Scientist: The surface this binder covers is a largely nonpolar, mostly helical patch on an SCP2 sterol-binding domain-containing protein from a Candidatus Lokiarchaeota archaeon. The target sequence is: MDENLIKEVSKIMEGGMEGPEDILILNELFKQASSEIEDLKEELADINQFVGQMIISDKDFKWWVKMGDGVYDFNKGEAEDPSFTMSANWETMSGMMIGEIDGTSAYMSGDLQIEGDLQNTIAYGDYLGLVADILQEE

The starting design, a 75-residue minibinder, is: RLIFYFVWFFANQVRILGLVLQVMEENPDDGEEEADEAVLRLFERLIEDSDDPEEKRILRRAKRSFEEFIERRKQ

The predicted pose of the binder on its target:
């Protein structure tokens, strides 16, 4: 993994996210880890590939994640045929990331919207949790 | 660990909410009370089976949020 990228991610985690563009920096690290770490490569090989769409509704910011069949990929913008979509404004999305906002509460209030394949939504959360666990140990 | 705590926390919230919604879809609107009970049993099982205090904290908060949602729906 790129040492400069790890330093950038560390600064984001220590100082908090300044804006949605920081999400792309995090995903670049996830992509590198997914391609280099054997346990992650093995996990991705066991996942049927799907695309998830994420939307920051008040910032005109979108990104997609493709994962499965041994691949983790991402980019800014809109996917053609996502299997699920998650949408929230920046306050809600960033608040969930730092633990200030409970995701169940946000969904029930309508602040967070999830549509599409729930099995793939669960798989996305499962995988990111594994990434976080492994990167904490490195 | 601070560096990846945000990712870990977000990931778990997405996973937990996905599981809750999946249970709700398996119990359609005609069985609303049955769906509510199924979700509460899911939380109880996940909390009981977890050996991570931070995961338990997230689960208990989500369960409380769902309980408040049920209560508001009765009004």
């Amino acid at each position: 993994m790129d040492e400069n990228l790890i330093k950038e991610v560390s600064k984001i985690m220590e100082g908090g996210m300044e804006g949605p563009e920081d999400i792309l920096i995090l995903n670049e690290l996830f992509k590198q880890a997914s391609s280099e770490i054997e346990d992650l490569k093995e996990e991705l090989a066991d996942i049927n590939q799907f695309v998830g769409q994420m939307i920051i509704s008040d910032k005109d910011f979108k990104w997609w994640v493709k994962m499965g069949d041994g691949v983790y990929d991402f980019n800014k913008g809109e996917a053609e045929d996502p299997s699920f979509t998650m949408s929230a404004n920046w306050e809600t999305m960033s608040g969930m990331m730092i633990g200030e906002i409970d995701g169940t509460s946000a969904y029930m209030s309508g602040d967070l919207q999830i549509e599409g394949d729930l099995q793939n939504t669960i798989a996305y959360g499962d995988y990111l949790g594994l990434v976080a666990d492994i990167l904490q140990e490195e | 660990r601070l560096i990846f705590y945000f990712v870990w926390f977000f990931a778990n919230q997405v996973r937990i909410l996905g599981l809750v919604l999946q249970v709700m879809e398996e119990n359609p609107d005609d069985g609303e009370e049955e769906a509510d009970e199924a979700v509460l049993r899911l939380f109880e099982r996940l909390i009981e089976d977890s050996d991570d205090p931070e995961e338990k904290r997230i689960l208990r908060r989500a369960k409380r949020s769902f309980e408040e949602f049920i209560e508001r729906r009765k009004q």

How do they fit together?

Colleague: The binder's first helix lies along the patch, with its N-terminal loop near target Q136, while its third helix covers target D102 to M108. All the structures and binding outcomes here are computed, not measured. Each variant is built on the best design so far, the incumbent, and compared with it.

Scientist: Does L to N at position 2 favour or disfavour binding?

Colleague: It is predicted to do neither, so the starting design stays. In the binder's opening loop, L2 only grazes target M13, and N2 only grazes target Q136. Binder Q13 also loses its hydrogen bond to the target's M96 backbone, at no evident cost.

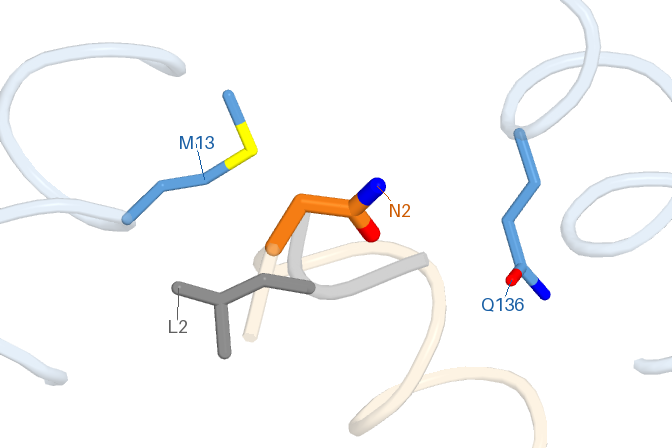
L to N at position 2 near target M13 and Q136, with the old side chain gray, the new one orange and target residues blue. Here and below, any dashes link polar atoms that lie close in one sampled model; the text goes by what most predictions agree on, which may be fewer bonds.

Scientist: How does F to I at position 6 compare with the incumbent?

Colleague: The variant is predicted to bind more strongly and becomes the incumbent. In the first helix, F6 rests against target M13, M97 and I98. I6 keeps those and adds I12 and M17, so an aliphatic chain may fit this methionine-rich spot better than a flat ring. Binder I3 and Y5 also gain hydrogen bonds, to target Q136 and the M13 backbone respectively, though F4 and F10 give up some packing.

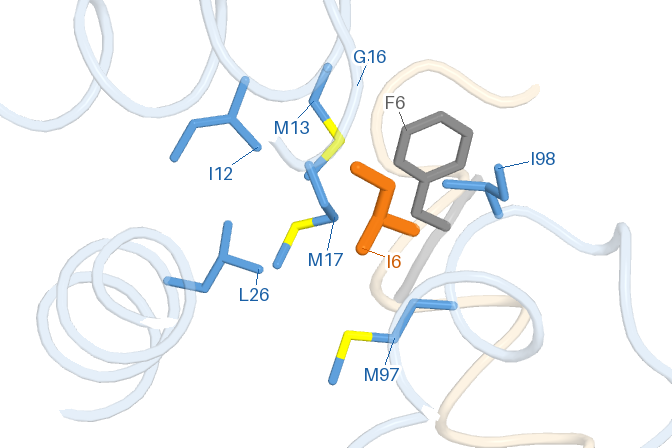
F to I at position 6 among target I12, M13, M17, M97 and I98.

Scientist: After I to K at position 3, F to Y at 4 and F to N at 9, how well does it bind?

Colleague: Probably better than before, by prediction, and all three carry forward. In the loop, K3 adds hydrogen bonds to the backbone of target Q136 and E138. Y4 keeps target V9 and L135, trading Q136 for M13 and L29. In the helix, F9 lies against target M97, I98 and G99, whereas N9 hydrogen-bonds to the M97 backbone. Satisfying exposed backbone groups may help, but no single replacement can take the credit.

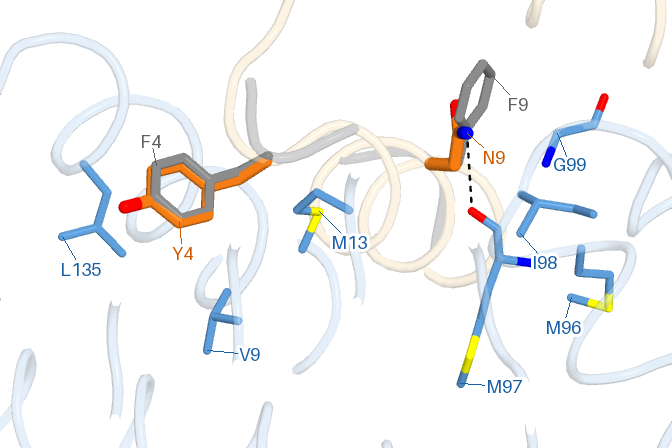
F to Y at position 4 and F to N at 9, with target V9, M13, M97, I98 and L135.

Scientist: On this new background, does L to N at position 2 help or hurt?

Colleague: Neither, in the prediction, so L2 stays. Where leucine skims target Q136, asparagine sits against it and hydrogen-bonds to the target's A132 backbone. But binder R1 and K3 each lose a hydrogen bond to Q136, which may cancel the gain.

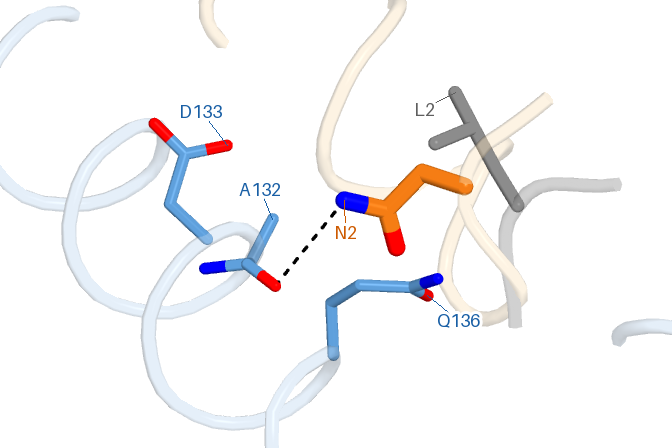
L to N at position 2 beside target A132, D133 and Q136.

Scientist: Which binds more strongly, the incumbent or a variant with Q to L at position 22?

Colleague: They look equivalent in the models, and the incumbent stands. Q22, in the first helix, touches target I122, and leucine reaches L118 as well. That chemistry suits both nonpolar neighbours, yet the added contact brings no clear benefit.

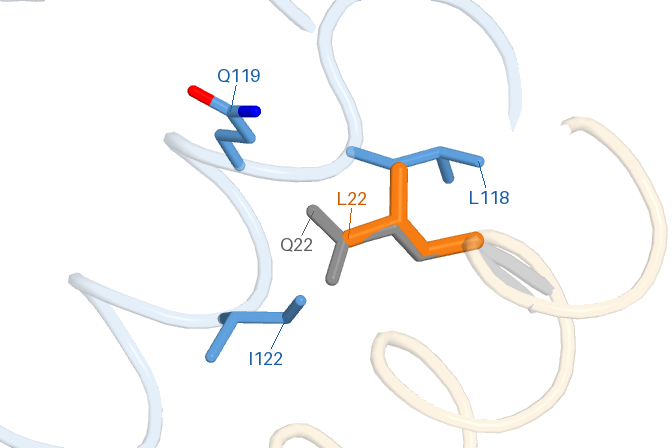
Q to L at position 22 with target L118, Q119 and I122.

Scientist: How does it fare after A to S at position 62?

Colleague: It is expected to bind about as well as before, so alanine remains. A62, in the third helix, brushes target D102 and T104. Serine's hydroxyl hydrogen-bonds to D102, but may simply be exchanging water for a similar partner.

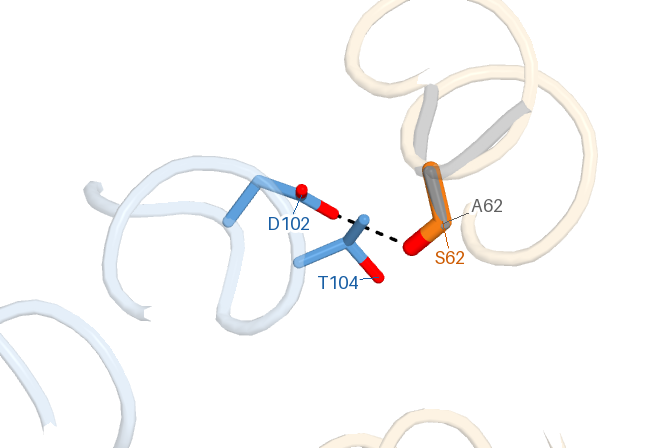
A to S at position 62 near target D102 and T104.

Scientist: What does L to K at position 19 do for binding?

Colleague: It is predicted to make little difference, and is not kept. Both side chains lean from the first helix onto target I122. Lysine's hydrocarbon stem can presumably stand in for leucine while its charge stays in water.

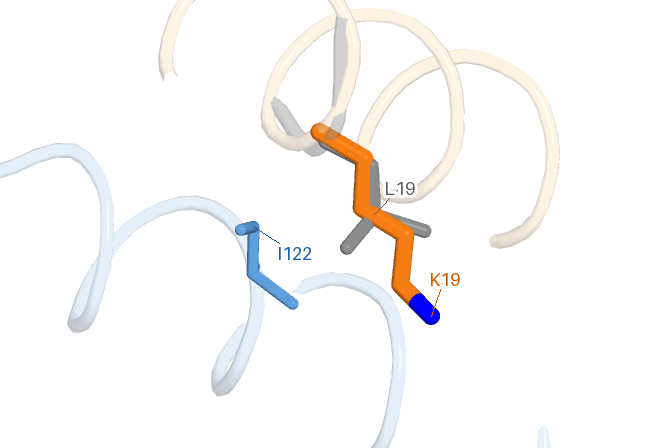
L to K at position 19 beside target I122.

Scientist: How does R to Y at position 1, with G to F at 18 and F to Y at 66, compare?

Colleague: The incumbent is predicted to bind far more strongly. Position 1 keeps its backbone hydrogen bond to target Q136, and Y66 adds target T104 to the existing M108 contact. G18, in the first helix, hardly meets target L118 and I122, while F18 presses against M86, I114, T121 and I122. Binder K3 loosens its hold on Q136. The new ring may crowd the interface despite its added contacts, though the replacements cannot be separated.

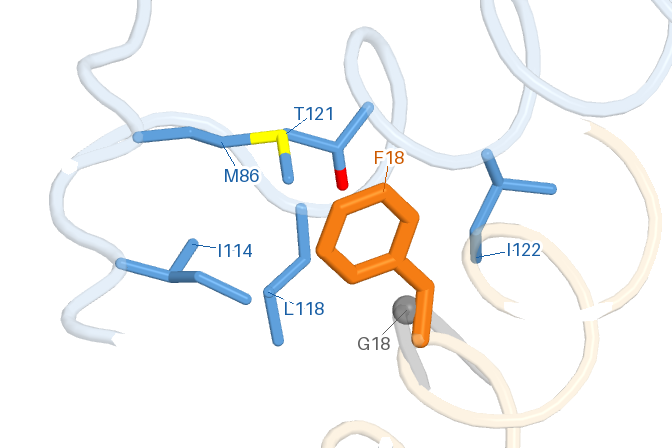
G to F at position 18 among target M86, I114, L118, T121 and I122.

Scientist: How well does it bind after V to R at position 14, R to P at 61 and A to I at 62?

Colleague: Probably far less well. The prediction finds no reliable placement, so there are no new contacts to read. In the incumbent, which stays, V14 nestles against target M86, T121 and G125, and R61 hydrogen-bonds to the backbone of target G99 and E100. Arginine at 14 could bury a charge, while proline at 61 cannot make those bonds and may disturb the third helix. The part played by I62 is unknown.

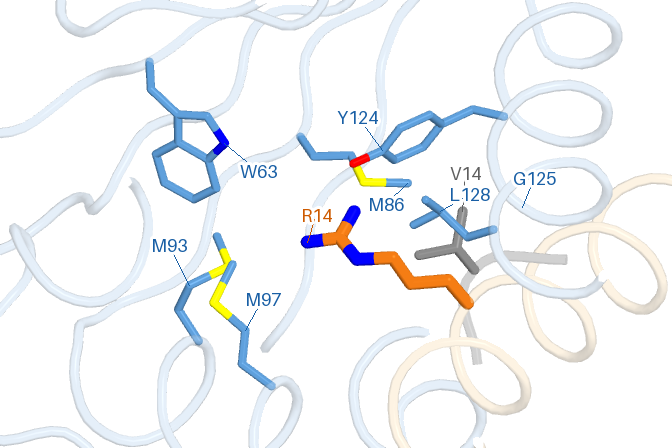
V to R at position 14 with target M86, M93, M97, Y124, G125 and L128.

Scientist: Do Q to Y at position 13, G to L at 18 and L to Y at 21 favour binding?

Colleague: They are predicted to disfavour it heavily and are dropped, again with no trustworthy arrangement of the complex. In the incumbent, Q13 hydrogen-bonds to the backbone of target I101 and G103, and L21 fits against target Y107, I114 and L118. All three replacements enlarge the first helix's binding face, so crowding is plausible, as is the loss of glutamine's bonds.

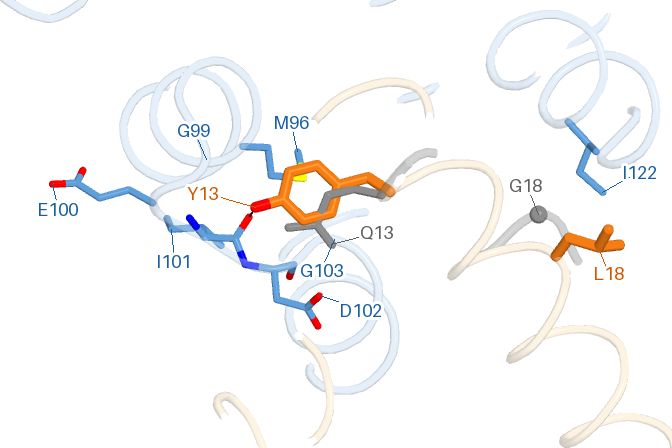
Q to Y at position 13 and G to L at 18, with target M96, I101, D102, G103 and I122.

Scientist: Set N to Y at position 9, G to A at 18 and Q to L at 22 against the incumbent. Which is stronger?

Colleague: Neither; the predictions look equivalent, and the incumbent stays. Y9 gives up the hydrogen bond to target M97 and lies against I98 and G99. A18 meets target T121 and I122, and L22 extends to L118 and Q119. So a small side chain at 18 is tolerated, and N9's bond is dispensable, at least in this combination.

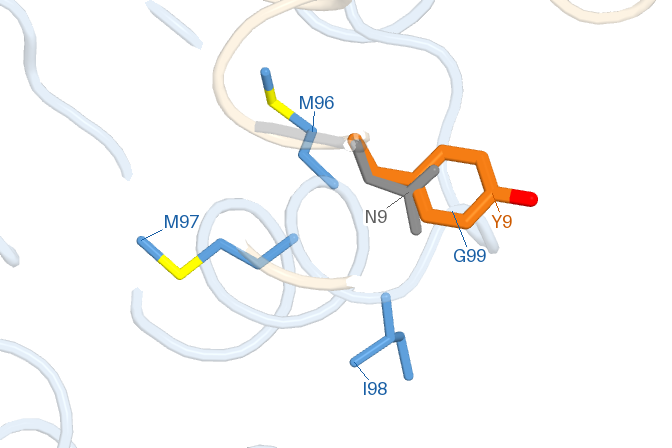
N to Y at position 9 beside target M96, M97, I98 and G99.

Scientist: And after L to I at position 2, A to V at 62 and S to N at 65?

Colleague: Predicted binding is about as good as before, so none is adopted. I2 remains marginal at target Q136, and V62 settles against target D102. N65 keeps serine's hydrogen bond to D102 but loses the packing with target T104 and S105. This stretch of the third helix seems to accept modest changes.

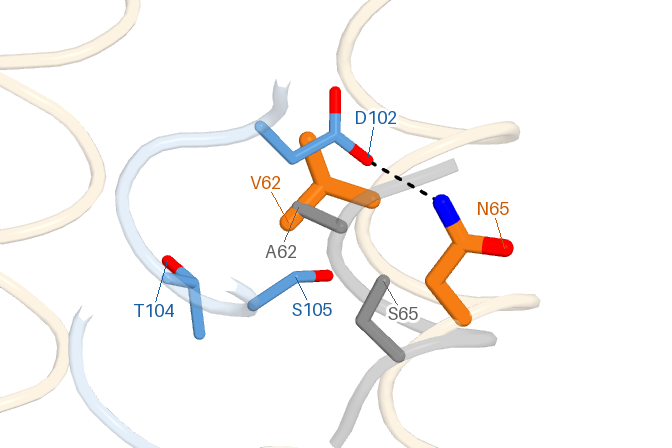
S to N at position 65 and A to V at 62, with target D102, T104 and S105.

Scientist: Does E to D at position 25 work for or against binding?

Colleague: It is computed to do neither, and E25 remains. Glutamate, late in the first helix, rests on target L118, which the shorter aspartate scarcely reaches. That contact appears to contribute little.

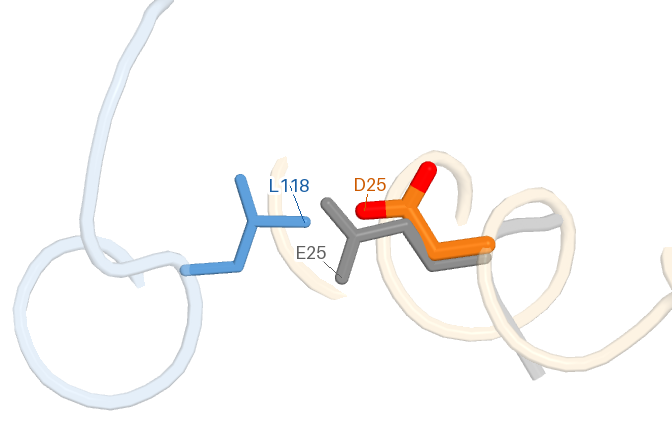
E to D at position 25 near target L118.

Scientist: Where does a variant with A to I at position 11, L to M at 19 and F to K at 43 stand?

Colleague: The incumbent is expected to be much stronger. The binder shifts: positions 11 and 19 lose steady contact with target L128 and I122 respectively, and the opening loop loses its hydrogen bonds to target Q136. In the second helix, K43 forms a salt bridge with target D102, where F43 only skims T104, but that does not rescue it. Isoleucine may be too bulky for alanine's place, although no variant tests it alone.

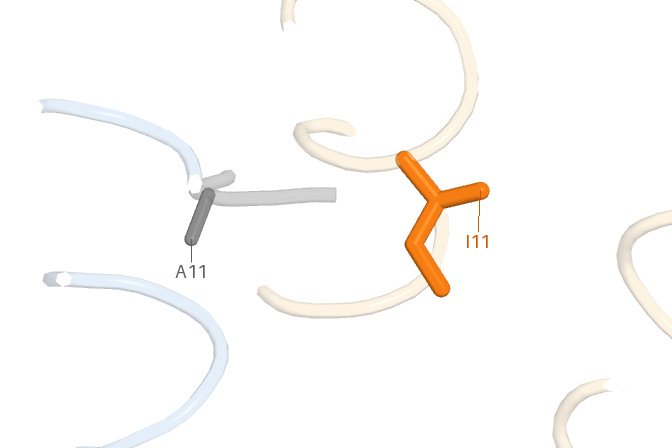
A to I at position 11, with the old binder laid onto the new pose and no target residue close enough to draw.

Scientist: How well does it bind with Y to D at position 5, L to Y at 17 and A to H at 62?

Colleague: Much less well, the prediction suggests, so these are discarded. Y5 covers target M13 and I98 and hydrogen-bonds to the M13 backbone, whereas D5 barely reaches M13 and M97. Y17 keeps leucine's partners, target Y107, L112 and I114, and H62 gains a hydrogen bond to target T104. Swapping a ring for a charge beside nonpolar residues is a plausible cause, but strain from the two larger side chains is also possible.

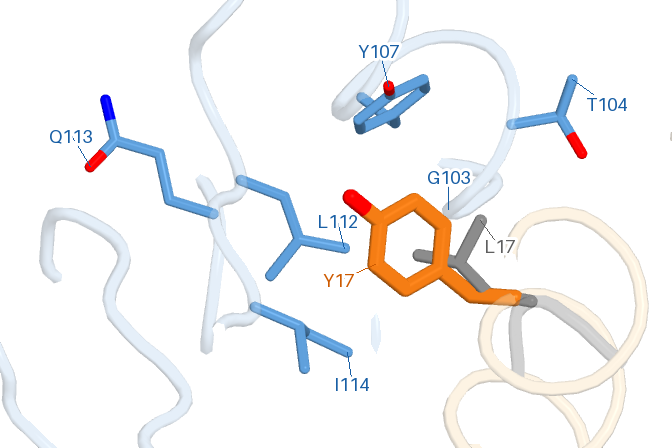
L to Y at position 17 with target T104, Y107, L112 and I114.

Scientist: Is I to M at position 6 favourable or unfavourable?

Colleague: Neither, as modelled, so isoleucine stays. Methionine keeps target I12, M13, M17, M97 and I98, losing G16, while the binder's opening loop rearranges its contacts. Either aliphatic chain seems to suit this site.

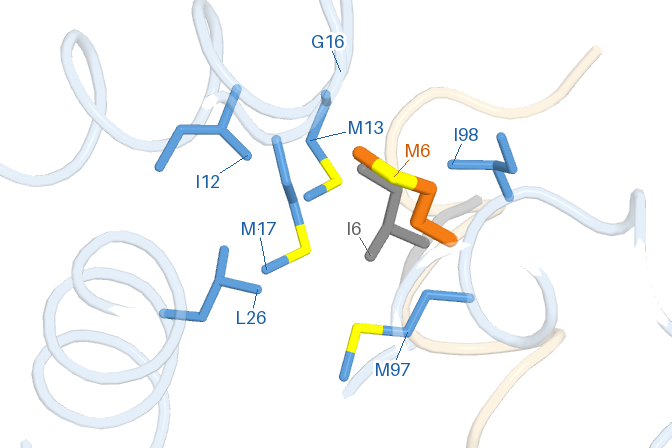
I to M at position 6 among target I12, M13, G16, M17, M97 and I98.

Scientist: Which is stronger, the incumbent or a variant with Y to W at position 5, I to M at 6 and Q to N at 13?

Colleague: They are predicted to be about equal, and the incumbent holds. W5 preserves tyrosine's contacts with target M13 and I98, and M6 matches isoleucine's. N13 still hydrogen-bonds to the target backbone, at M96 and G103 instead of I101 and G103. Each replacement keeps similar chemistry, which may explain the tie.

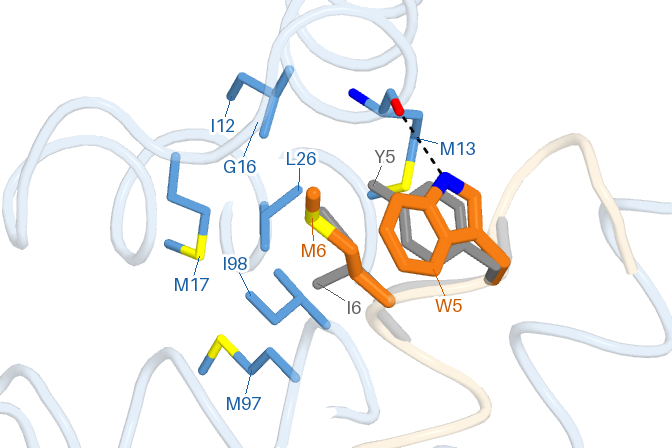
I to M at position 6 and Y to W at 5, with target I12, M13, M17, M97 and I98.

Scientist: Which design comes out best overall?

Colleague: The one with I to K at position 3, F to Y at 4, F to I at 6 and F to N at 9. It is predicted to bind better than the start, with a confidently modelled interface. Its sequence is: RLKYYIVWNFANQVRILGLVLQVMEENPDDGEEEADEAVLRLFERLIEDSDDPEEKRILRRAKRSFEEFIERRKQ

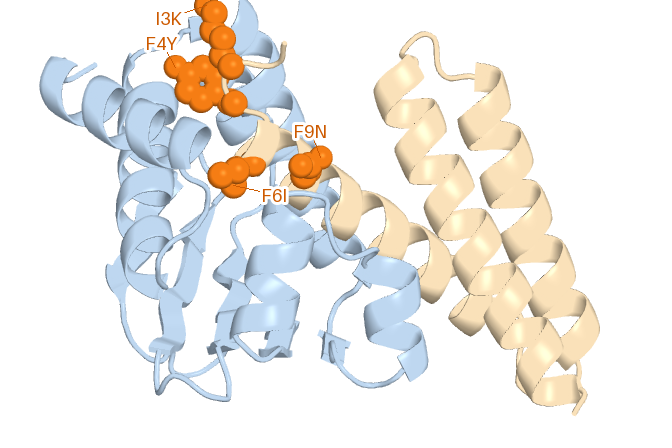
The whole final complex, with the target pale blue, the binder pale orange and side chains that differ from the start as orange spheres.

Scientist: So what does this target want from a binder?

Colleague: The predictions favour a first helix with a closely fitting nonpolar face. Position 6 does well as isoleucine or methionine against target M13, M97 and I98, with an aromatic beside it at 5. Binder V7, F10, V14, L17 and L21 continue that face, though their individual worth is untested. Polar groups border it: an amide at 13 and R61 meet target backbone, R15 pairs with target D126, and a small polar residue at 65 meets target D102. K3, Y4 and N9 are favoured as a set, while positions 2, 22 and 25 seem forgiving.

The changes to avoid are inferred from combined replacements: bulk at 11, 13, 18 or 21, charge at 5 or 14, and proline at 61. Extra contacts alone do not reliably improve predicted binding on this surface.